# A nanobody against a Colossusvirus EFTs/EF1B dimerisation domain protein

## The starting design

The starting design is a nanobody modelled against a largely helical surface of the Colossusvirus translation elongation factor EFTs/EF1B dimerisation domain-containing protein, possibly a single domain of it.

Target: MSVGRISTYTHSDKITPNKGAAVVKVTCQTDFAAKTDEFIAFADKVAKFSFASLVVAGDISGWKQVIESFPDLEEERQALSKTLKETVTVEDIVILTL

Starting nanobody: QVQLQESGGGLVQAGGSLRLSCAASGNISSIIGEGWYRQAPGKERELVASITSRGSTYYADSVKGRFTISRDNAKNTVYLQMNSLKPEDTAVYYCAAIVYSGDDFDSVDGDIEIYWGQGTQVTVSS

This is the structural model for those sequences.
Amino acid sequence: MSVGRISTYTHSDKITPNKGAAVVKVTCQTDFAAKTDEFIAFADKVAKFSFASLVVAGDISGWKQVIESFPDLEEERQALSKTLKETVTVEDIVILTL
Amino acid sequence: QVQLQESGGGLVQAGGSLRLSCAASGNISSIIGEGWYRQAPGKERELVASITSRGSTYYADSVKGRFTISRDNAKNTVYLQMNSLKPEDTAVYYCAAIVYSGDDFDSVDGDIEIYWGQGTQVTVSS
Repeated sequence: MSVGRISTYTHSDKITPNKGAAVVKVTCQTDFAAKTDEFIAFADKVAKFSFASLVVAGDISGWKQVIESFPDLEEERQALSKTLKETVTVEDIVILTL
Repeated sequence: QVQLQESGGGLVQAGGSLRLSCAASGNISSIIGEGWYRQAPGKERELVASITSRGSTYYADSVKGRFTISRDNAKNTVYLQMNSLKPEDTAVYYCAAIVYSGDDFDSVDGDIEIYWGQGTQVTVSS
């Protein structure tokens, strides 16, 4: 059983709600770290920017593709890992679109 | 709000070149990426090329080596240089901007929004 957060982002246009969604799995080692505002905010941002990366790059196979579009996110992951003294990992990204 | 204005489309013979421009106005500091999409009659709109605010670029396989995307930050304008044009490139080309509506990258309250230009026709004759 992994420790961390499953974050989601749902994208809608004006006509069709829930037009697309991103689901991301971000892990760390302790429940204490996973409950911090900083960890939660990072995981939620990963979901949003993973969806944005699909729009910009046309295909997302994982974290490496996301950070090619938005390299500041990898800097944030590393800074968060250092602050929490835990390994923060973006494990999975799944995006569905209509 | 972001407004996008495309220009530079037209009719060109196969093998020729065109440069499309997309001028952005409004809340341009919120733009995190821009791209060119195209749509031929009876086909779905497809991503052709994109560039992020940090300068990372993407190209569809069908245009690699022929098209180049670039940005002039002083003019808030993104360009698509299209060389070695083929009849298969005939489409309406749309500029899109991807906006994070928070005040900065660190804001957790922002949303992703996508803004579209009106489109410019590119026609490549044999």

All structures and binding effects described here are calculated, not measured. Numbering is sequential along each chain, with no antibody scheme.

The binder's CDR3 lies along the target helix bearing Lys45, Lys48, Phe49 and Ala52, and reaches target Tyr9 on a strand. From CDR1, Ile32 rests against target Phe49 and Phe70. CDR2 and nearby framework residues cover target Val55, Val56 and Ala57, and CDR2 extends to target Glu68, Ser69 and Asp72. Each trial alters the working design, the best so far.

## Trial 1: p.Tyr58Phe/p.Ile98Val

Binder Tyr58, in CDR2, rests on target Ala57, while Ile98, in CDR3, meets target Val55 and Val56. Predicted binding is stronger with the two changes, and both are kept.

Phe58 spreads across target Val56, Ala57, Glu68 and Ser69, whereas Val98 retains only Val55. Losing the hydroxyl may let the ring settle more closely, although the effects of the pair cannot be separated.

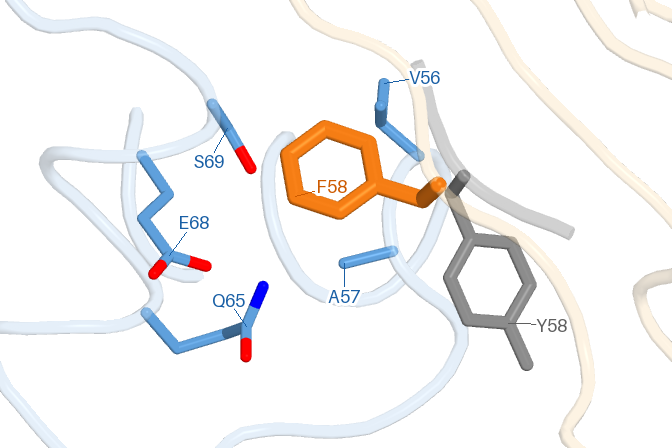
The p.Tyr58Phe change near target Val56, Ala57, Glu68 and Ser69, with the old side chain gray, the new one orange and target residues blue. Each close-up shows one of several predicted models, with close polar atoms joined by dashes; the text goes by what most predictions agree on, which may be fewer bonds.

## Trial 2: p.Ser56Lys

Binder Ser56, in CDR2, hydrogen-bonds to the backbone of target Glu68. With lysine here, predicted affinity increases, and the change joins the working design.

Lys56 lies along Glu68 and forms a salt bridge with it. A long, positive side chain probably makes better use of this acidic neighbor than serine does.

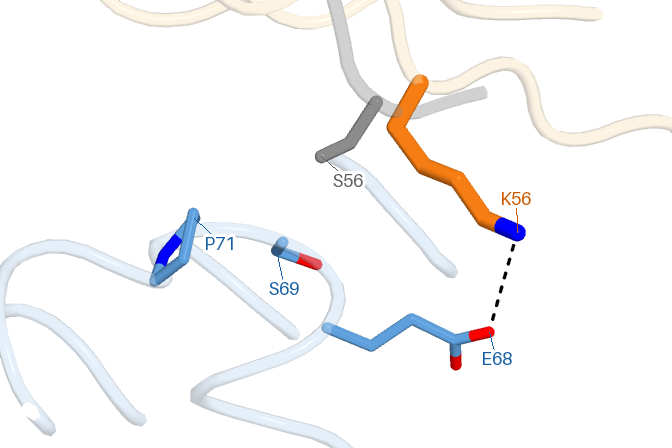
The p.Ser56Lys change beside target Glu68, Ser69 and Pro71.

## Trial 3: p.Thr52Ile/p.Phe58Leu/p.Asp111Gly

In CDR2, Thr52 touches target Ser69, and Phe58 covers target Val56, Ala57 and Ser69. CDR3's Asp111 only grazes target Lys48. The combination is computed to be unfavorable and is dropped.

Ile52 adds contact with target Val56, and binder Arg54 gains a salt bridge to target Glu75. However, Leu58 holds only Ala57, and Gly111 just brushes target Tyr9. The loss of the ring's coverage may outweigh the gains.

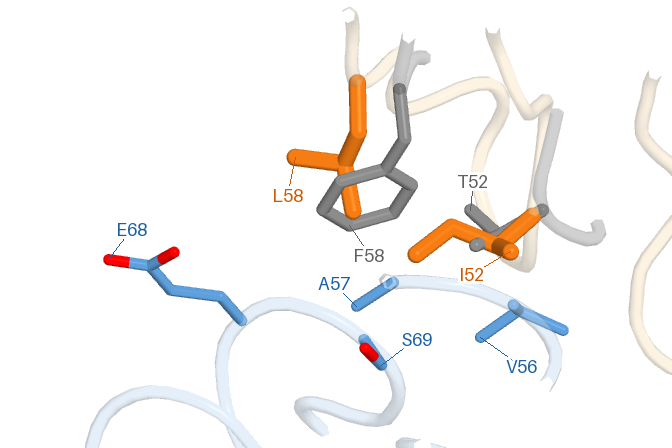
The p.Thr52Ile/p.Phe58Leu changes with target Val56, Ala57, Glu68 and Ser69.

## Trial 4: p.Phe58Ser/p.Asp109Trp

Binder Phe58 lies over target Val56, Ala57 and Ser69, while Asp109 in CDR3 has marginal contact with target Lys48. Predicted affinity decreases, so neither change stays.

Ser58 scarcely reaches Val56 and Ala57, and Trp109, for all its size, remains at the fringe of Lys48. The pair seems to surrender nonpolar contact without replacing it.

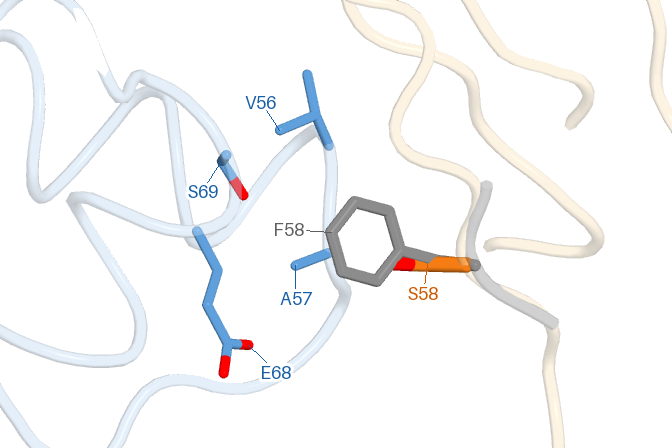
The p.Phe58Ser change near target Val56, Ala57, Glu68 and Ser69.

## Trial 5: p.Gly102Ala/p.Val108Pro

Neither of these CDR3 residues has a lasting target contact in the working design. The pair is computed to be favorable and is carried forward.

Ala102 and Pro108 make no lasting contact either, so contacts do not explain the gain. Both changes restrict backbone motion, which might help hold the loop in a suitable shape.

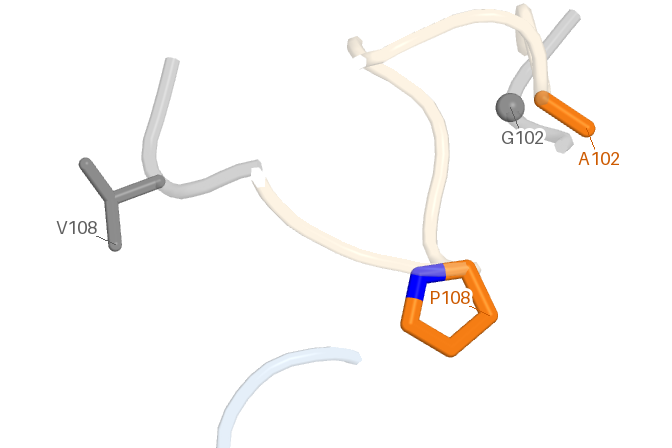
The p.Gly102Ala/p.Val108Pro changes, with the old binder overlaid on the new pose and no target residue near enough to draw.

## Trial 6: p.Tyr100Phe/p.Ile112Pro

In CDR3, Tyr100 leans on target Lys45 and Phe49. Binder Ile112 touches target Tyr9, Lys48 and Ala52, and its backbone hydrogen-bonds to target Tyr9 and His11. Predicted binding is much weaker, and the pair is discarded.

Phe100 keeps only Phe49, which binder Ile32 no longer touches. Pro112 loses Ala52 and the hydrogen bonds. Proline has no amide hydrogen to donate, so disrupted pairing with the target strand is a plausible cause, though the missing Tyr100 hydroxyl may also matter.

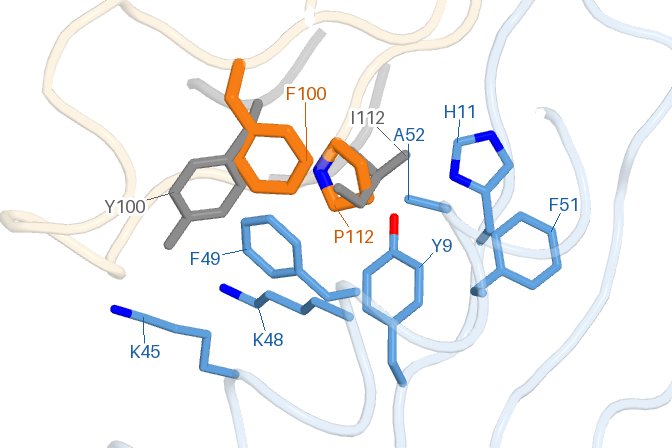
The p.Tyr100Phe/p.Ile112Pro changes among target Tyr9, His11, Lys45, Lys48, Phe49 and Ala52.

## Trial 7: p.Gly33Ala/p.Phe58Gln

Gly33, in CDR1, skims target Val56, and binder Phe58 spans target Val56, Ala57, Glu68 and Ser69. Together the changes lower predicted affinity and are set aside.

Ala33 makes fuller contact with Val56, but binder Val98 loses it. Gln58 keeps Ala57 and hydrogen-bonds to target Gln65 and Ser69. Such bonds must compete with water and may be a poor exchange for the ring's broad contact.

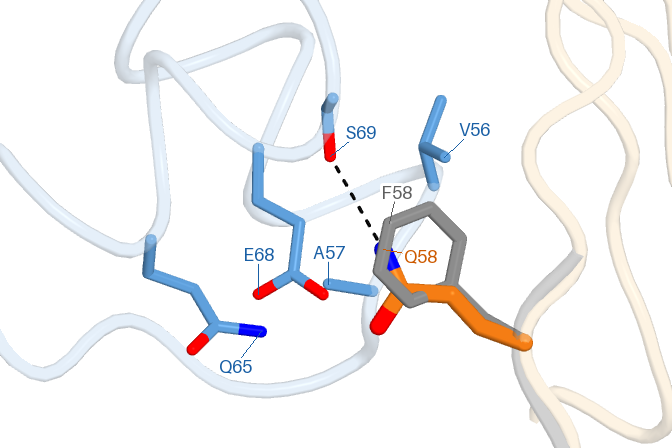
The p.Phe58Gln change near target Val56, Ala57, Gln65, Glu68 and Ser69.

## Trial 8: p.Gly33Ser/p.Glu34Met/p.Asp103Pro

Binder Gly33 is just within reach of target Val56, while Glu34 in CDR1 and Asp103 in CDR3 have no persistent target contact. Predicted binding is stronger, and all three changes enter the working design.

Ser33 settles against Val56, while Met34 and Pro103 still lack stable contacts. Binder Asp109 gains a backbone hydrogen bond to target Lys48, and Asp111 a hydrogen bond to target Tyr9, although Thr52 and Val98 lose their contacts. The loops may be better seated, but no single change can be credited.

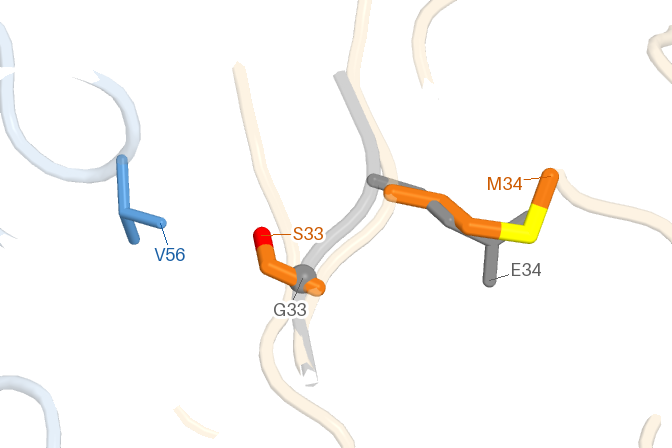
The p.Gly33Ser/p.Glu34Met changes with target Val56.

## Trial 9: p.Phe58Tyr/p.Tyr100Leu

Binder Phe58 covers its patch from target Val56 to Ser69, and Tyr100 meets target Lys45 and Phe49. Predicted affinity decreases sharply, leaving the working design as it is.

Tyr58 hydrogen-bonds to Ser69 but loses target Glu68. Leu100 keeps only Phe49, which binder Ile32 again lets go. Binder Asp109 trades its bond to target Lys48 for a salt bridge with Lys45. As in trial 6, replacing Tyr100 may unsettle the region around Phe49.

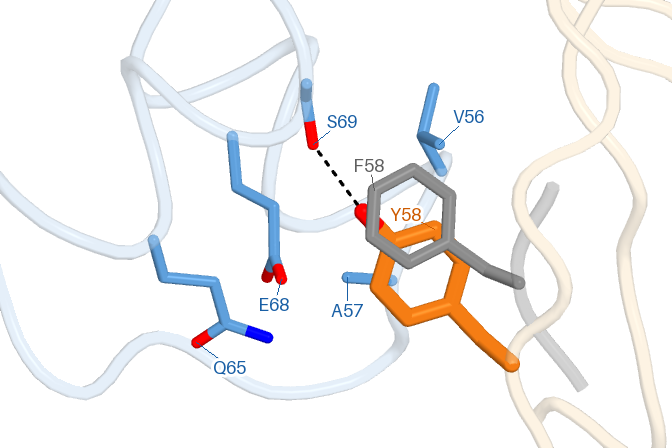
The p.Phe58Tyr change beside target Val56, Ala57, Gln65, Glu68 and Ser69.

## Trial 10: p.Ser33Ile/p.Tyr100Ser

Binder Ser33 sits against target Val56, and Tyr100 against target Lys45 and Phe49. These changes are computed to be strongly unfavorable and are not adopted.

Ile33 reaches target Ala52, Val56 and Phe70, but Ser100 merely grazes target Lys48. The binder shifts, and its Phe58 loses target Glu68 and Ser69. Added bulk in CDR1, the missing ring in CDR3, or both could drive this movement.

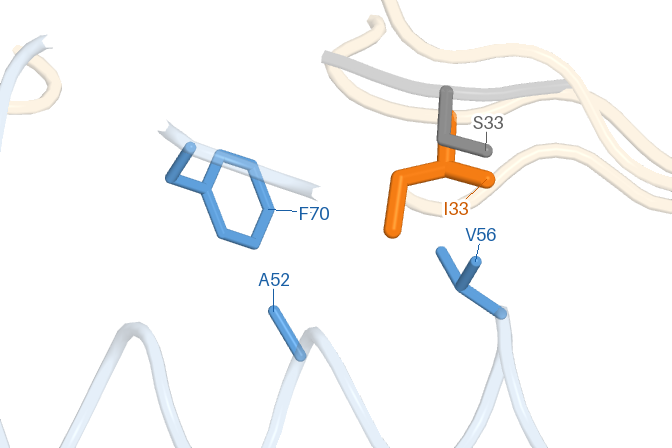
The p.Ser33Ile change with target Ala52, Val56 and Phe70.

## Trial 11: p.Phe58Ile

Binder Phe58 contacts target Val56, Ala57, Glu68 and Ser69. Predicted binding is weaker with isoleucine, so phenylalanine stays.

Ile58 keeps Ala57 and Ser69 but misses Val56 and Glu68. Because this change is made alone, it suggests that hydrophobicity is not enough here: a broad, flat ring appears to fit better than a branched chain.

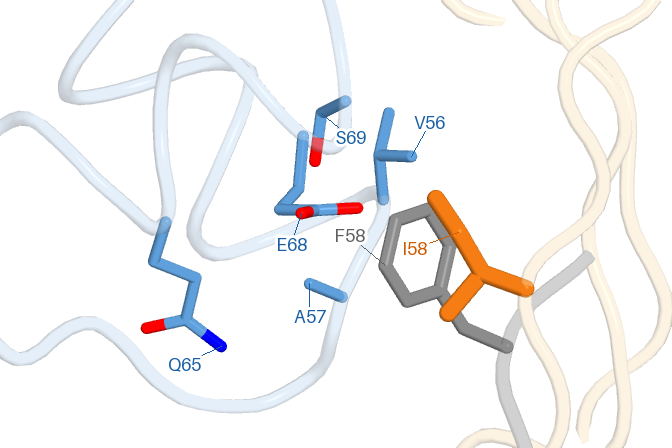
The p.Phe58Ile change near target Val56, Ala57, Glu68 and Ser69.

## Trial 12: p.Phe58Leu/p.Asp111Pro/p.Ile114Ser

Binder Phe58 covers its usual patch around target Ala57. In CDR3, Asp111 hydrogen-bonds to target Tyr9, and Ile114 lies against target His11 and Val55. Predicted affinity falls steeply, and the set is dropped.

The variant has no reliably modelled position on the target, so its contacts are unknown. Removing a ring, a hydrogen-bonding group and a nonpolar side chain together may weaken too many attachments.

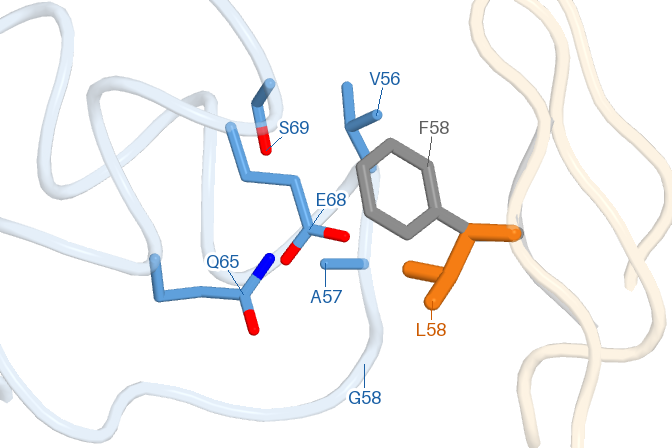
The p.Phe58Leu change near target Val56, Ala57, Glu68 and Ser69, with the variant overlaid on the earlier design's pose.

## Trial 13: p.Ile32Val/p.Phe58Met/p.Gly110Tyr

Binder Ile32 meets target Phe49 and Phe70, Phe58 covers the patch around target Ala57, and Gly110 in CDR3 brushes target Lys48. The trio is computed to be highly unfavorable and is not kept.

The modelled placement is too uncertain to give contacts. Valine shortens a hydrophobic anchor, methionine lacks a ring, and tyrosine could crowd CDR3, so any of them might contribute.

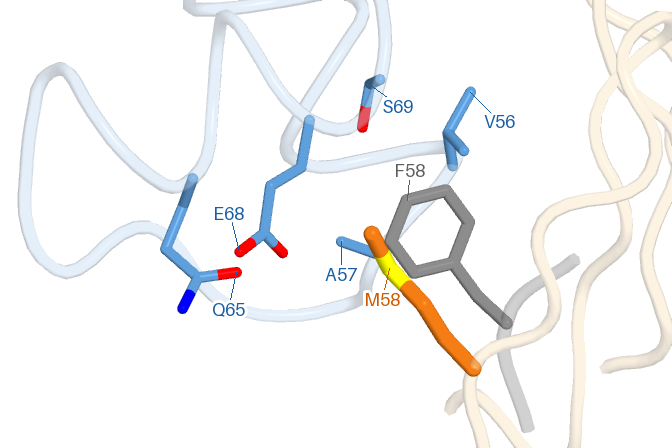
The p.Phe58Met change with target Val56, Ala57, Glu68 and Ser69.

## Trial 14: p.Ser33Ala/p.Asp111Glu

Binder Ser33 touches target Val56, and Asp111 hydrogen-bonds to target Tyr9. Predicted binding is essentially unchanged, and the working design stands.

Ala33 preserves the Val56 contact, while Glu111 finds no stable partner. Unless opposing effects cancel, neither the serine hydroxyl nor that hydrogen bond seems essential.

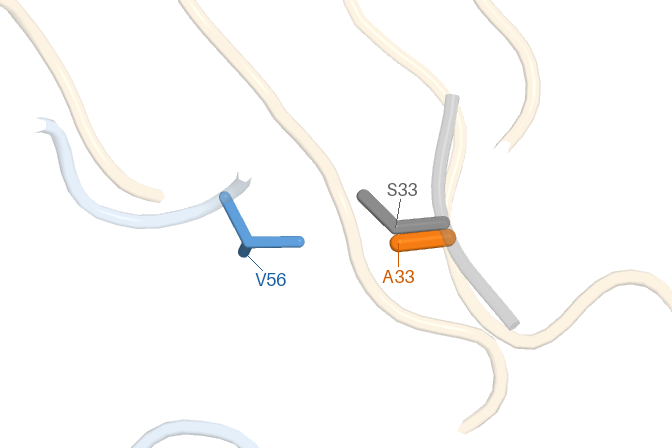
The p.Ser33Ala change beside target Val56.

## Trial 15: p.Ile32Glu/p.Ser33Lys/p.Ser50Asp

Binder Ile32 rests on target Phe49 and Phe70, and Ser33 on target Val56. In CDR2, Ser50 also touches Val56 and hydrogen-bonds to its backbone. Predicted binding is far weaker, and all three changes are discarded.

No dependable arrangement of the complex emerges. Each change brings a charge to a largely nonpolar surface, where shedding water is likely to be costly.

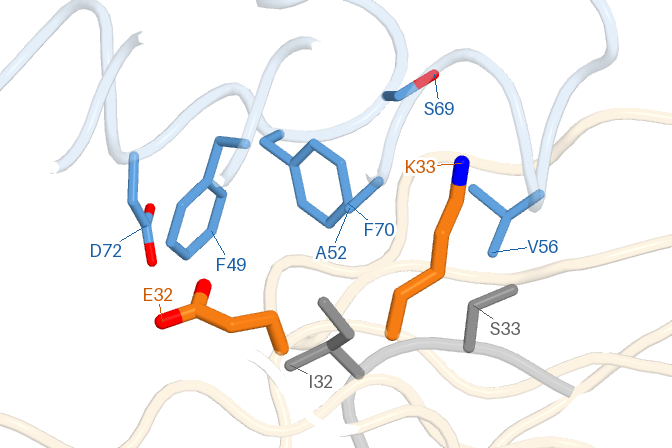
The p.Ile32Glu/p.Ser33Lys changes near target Phe49, Val56, Phe70 and Asp72.

## Trial 16: p.Lys56Arg/p.Phe58Tyr/p.Ile112Trp

Binder Lys56 forms a salt bridge with target Glu68, and Phe58 covers the adjoining patch. Binder Ile112 touches target Tyr9 and Lys48, with backbone bonds to Tyr9 and His11. Predicted affinity decreases greatly, so the set is left behind.

How this variant would sit is unresolved. Arginine preserves the charge and tyrosine the ring, making the much bulkier Trp112 a reasonable but unproven suspect.

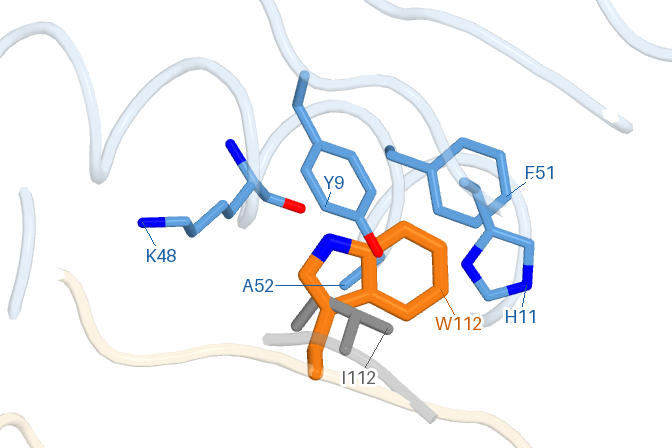
The p.Ile112Trp change near target Tyr9, His11, Lys48, Phe51 and Ala52, with the variant overlaid on the earlier design's pose.

## Trial 17: p.Gly110Asp

Binder Gly110 has only glancing contact with target Lys48. The change is computed to be about neutral and is not carried forward.

Asp110 lies against Lys48 and forms a salt bridge, but binder Asp109 loses its backbone hydrogen bond to the same lysine. The gain and loss may simply offset each other.

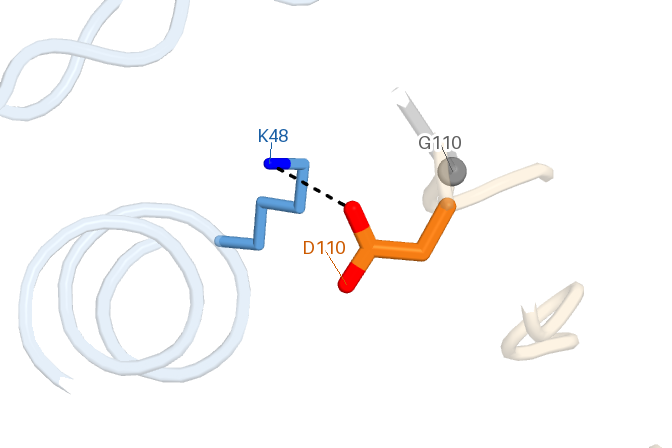
The p.Gly110Asp change beside target Lys48.

## Trial 18: p.Ser33Leu/p.Ile112Tyr

Binder Ser33 adjoins target Val56, while Ile112 lies between target Tyr9 and Lys48 and bonds through its backbone to the target strand. Predicted binding is much weaker, and neither change is retained.

The complex cannot be modelled with confidence. Both side chains grow, and crowding at either site would fit the earlier variants carrying Ile33, Lys33 or Trp112.

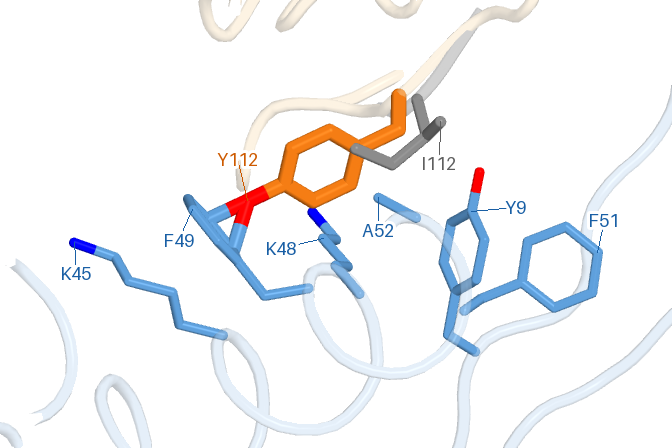
The p.Ile112Tyr change among target Tyr9, Lys45, Lys48, Phe49, Phe51 and Ala52.

## The best design

The best design comes from trial 8 and carries p.Gly33Ser/p.Glu34Met/p.Ser56Lys/p.Tyr58Phe/p.Ile98Val/p.Gly102Ala/p.Asp103Pro/p.Val108Pro. Its predicted binding is far stronger than that of the starting design, and its interface is modelled with confidence.

Final nanobody: QVQLQESGGGLVQAGGSLRLSCAASGNISSIISMGWYRQAPGKERELVASITSRGKTFYADSVKGRFTISRDNAKNTVYLQMNSLKPEDTAVYYCAAVVYSAPDFDSPDGDIEIYWGQGTQVTVSS

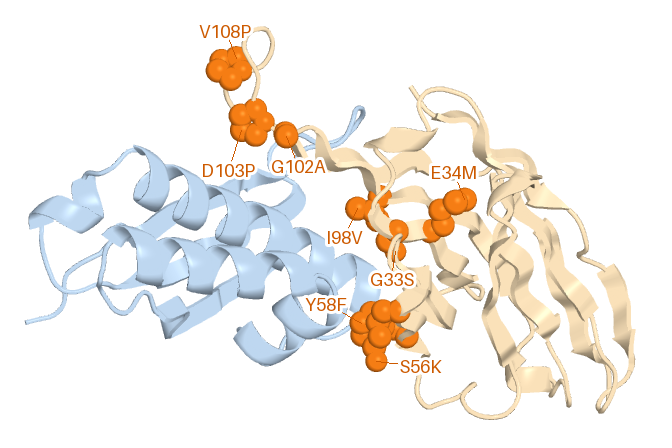
The whole final complex, with the target pale blue, the binder pale orange and side chains that differ from the start as orange spheres.

## What this target wants from a binder

The predictions favor phenylalanine at binder position 58, across target Val56, Ala57, Glu68 and Ser69, and lysine at 56, paired with Glu68. Both have support from changes made alone.

Evidence from combined changes favors a small residue, serine or alanine, at binder position 33 beside target Val56. It also favors keeping Ile32 and Tyr100 around target Phe49, Ile112 with its backbone bonded to target Tyr9 and His11, and Ile114 against target His11 and Val55. Proline and alanine in CDR3, away from the interface, may help by stiffening the loop. Binder Tyr37, Leu47 and Arg54 hold target Val55, Ala57 and Asp72 respectively, but are never varied.

The predictions argue against losing the ring at binder position 58, replacing Tyr100, putting proline or a large aromatic at 112, adding bulk at 33, or bringing charges to the nonpolar surface around target Phe49 and Val56. An extra salt bridge or hydrogen bond is not expected to help automatically when it displaces an existing contact.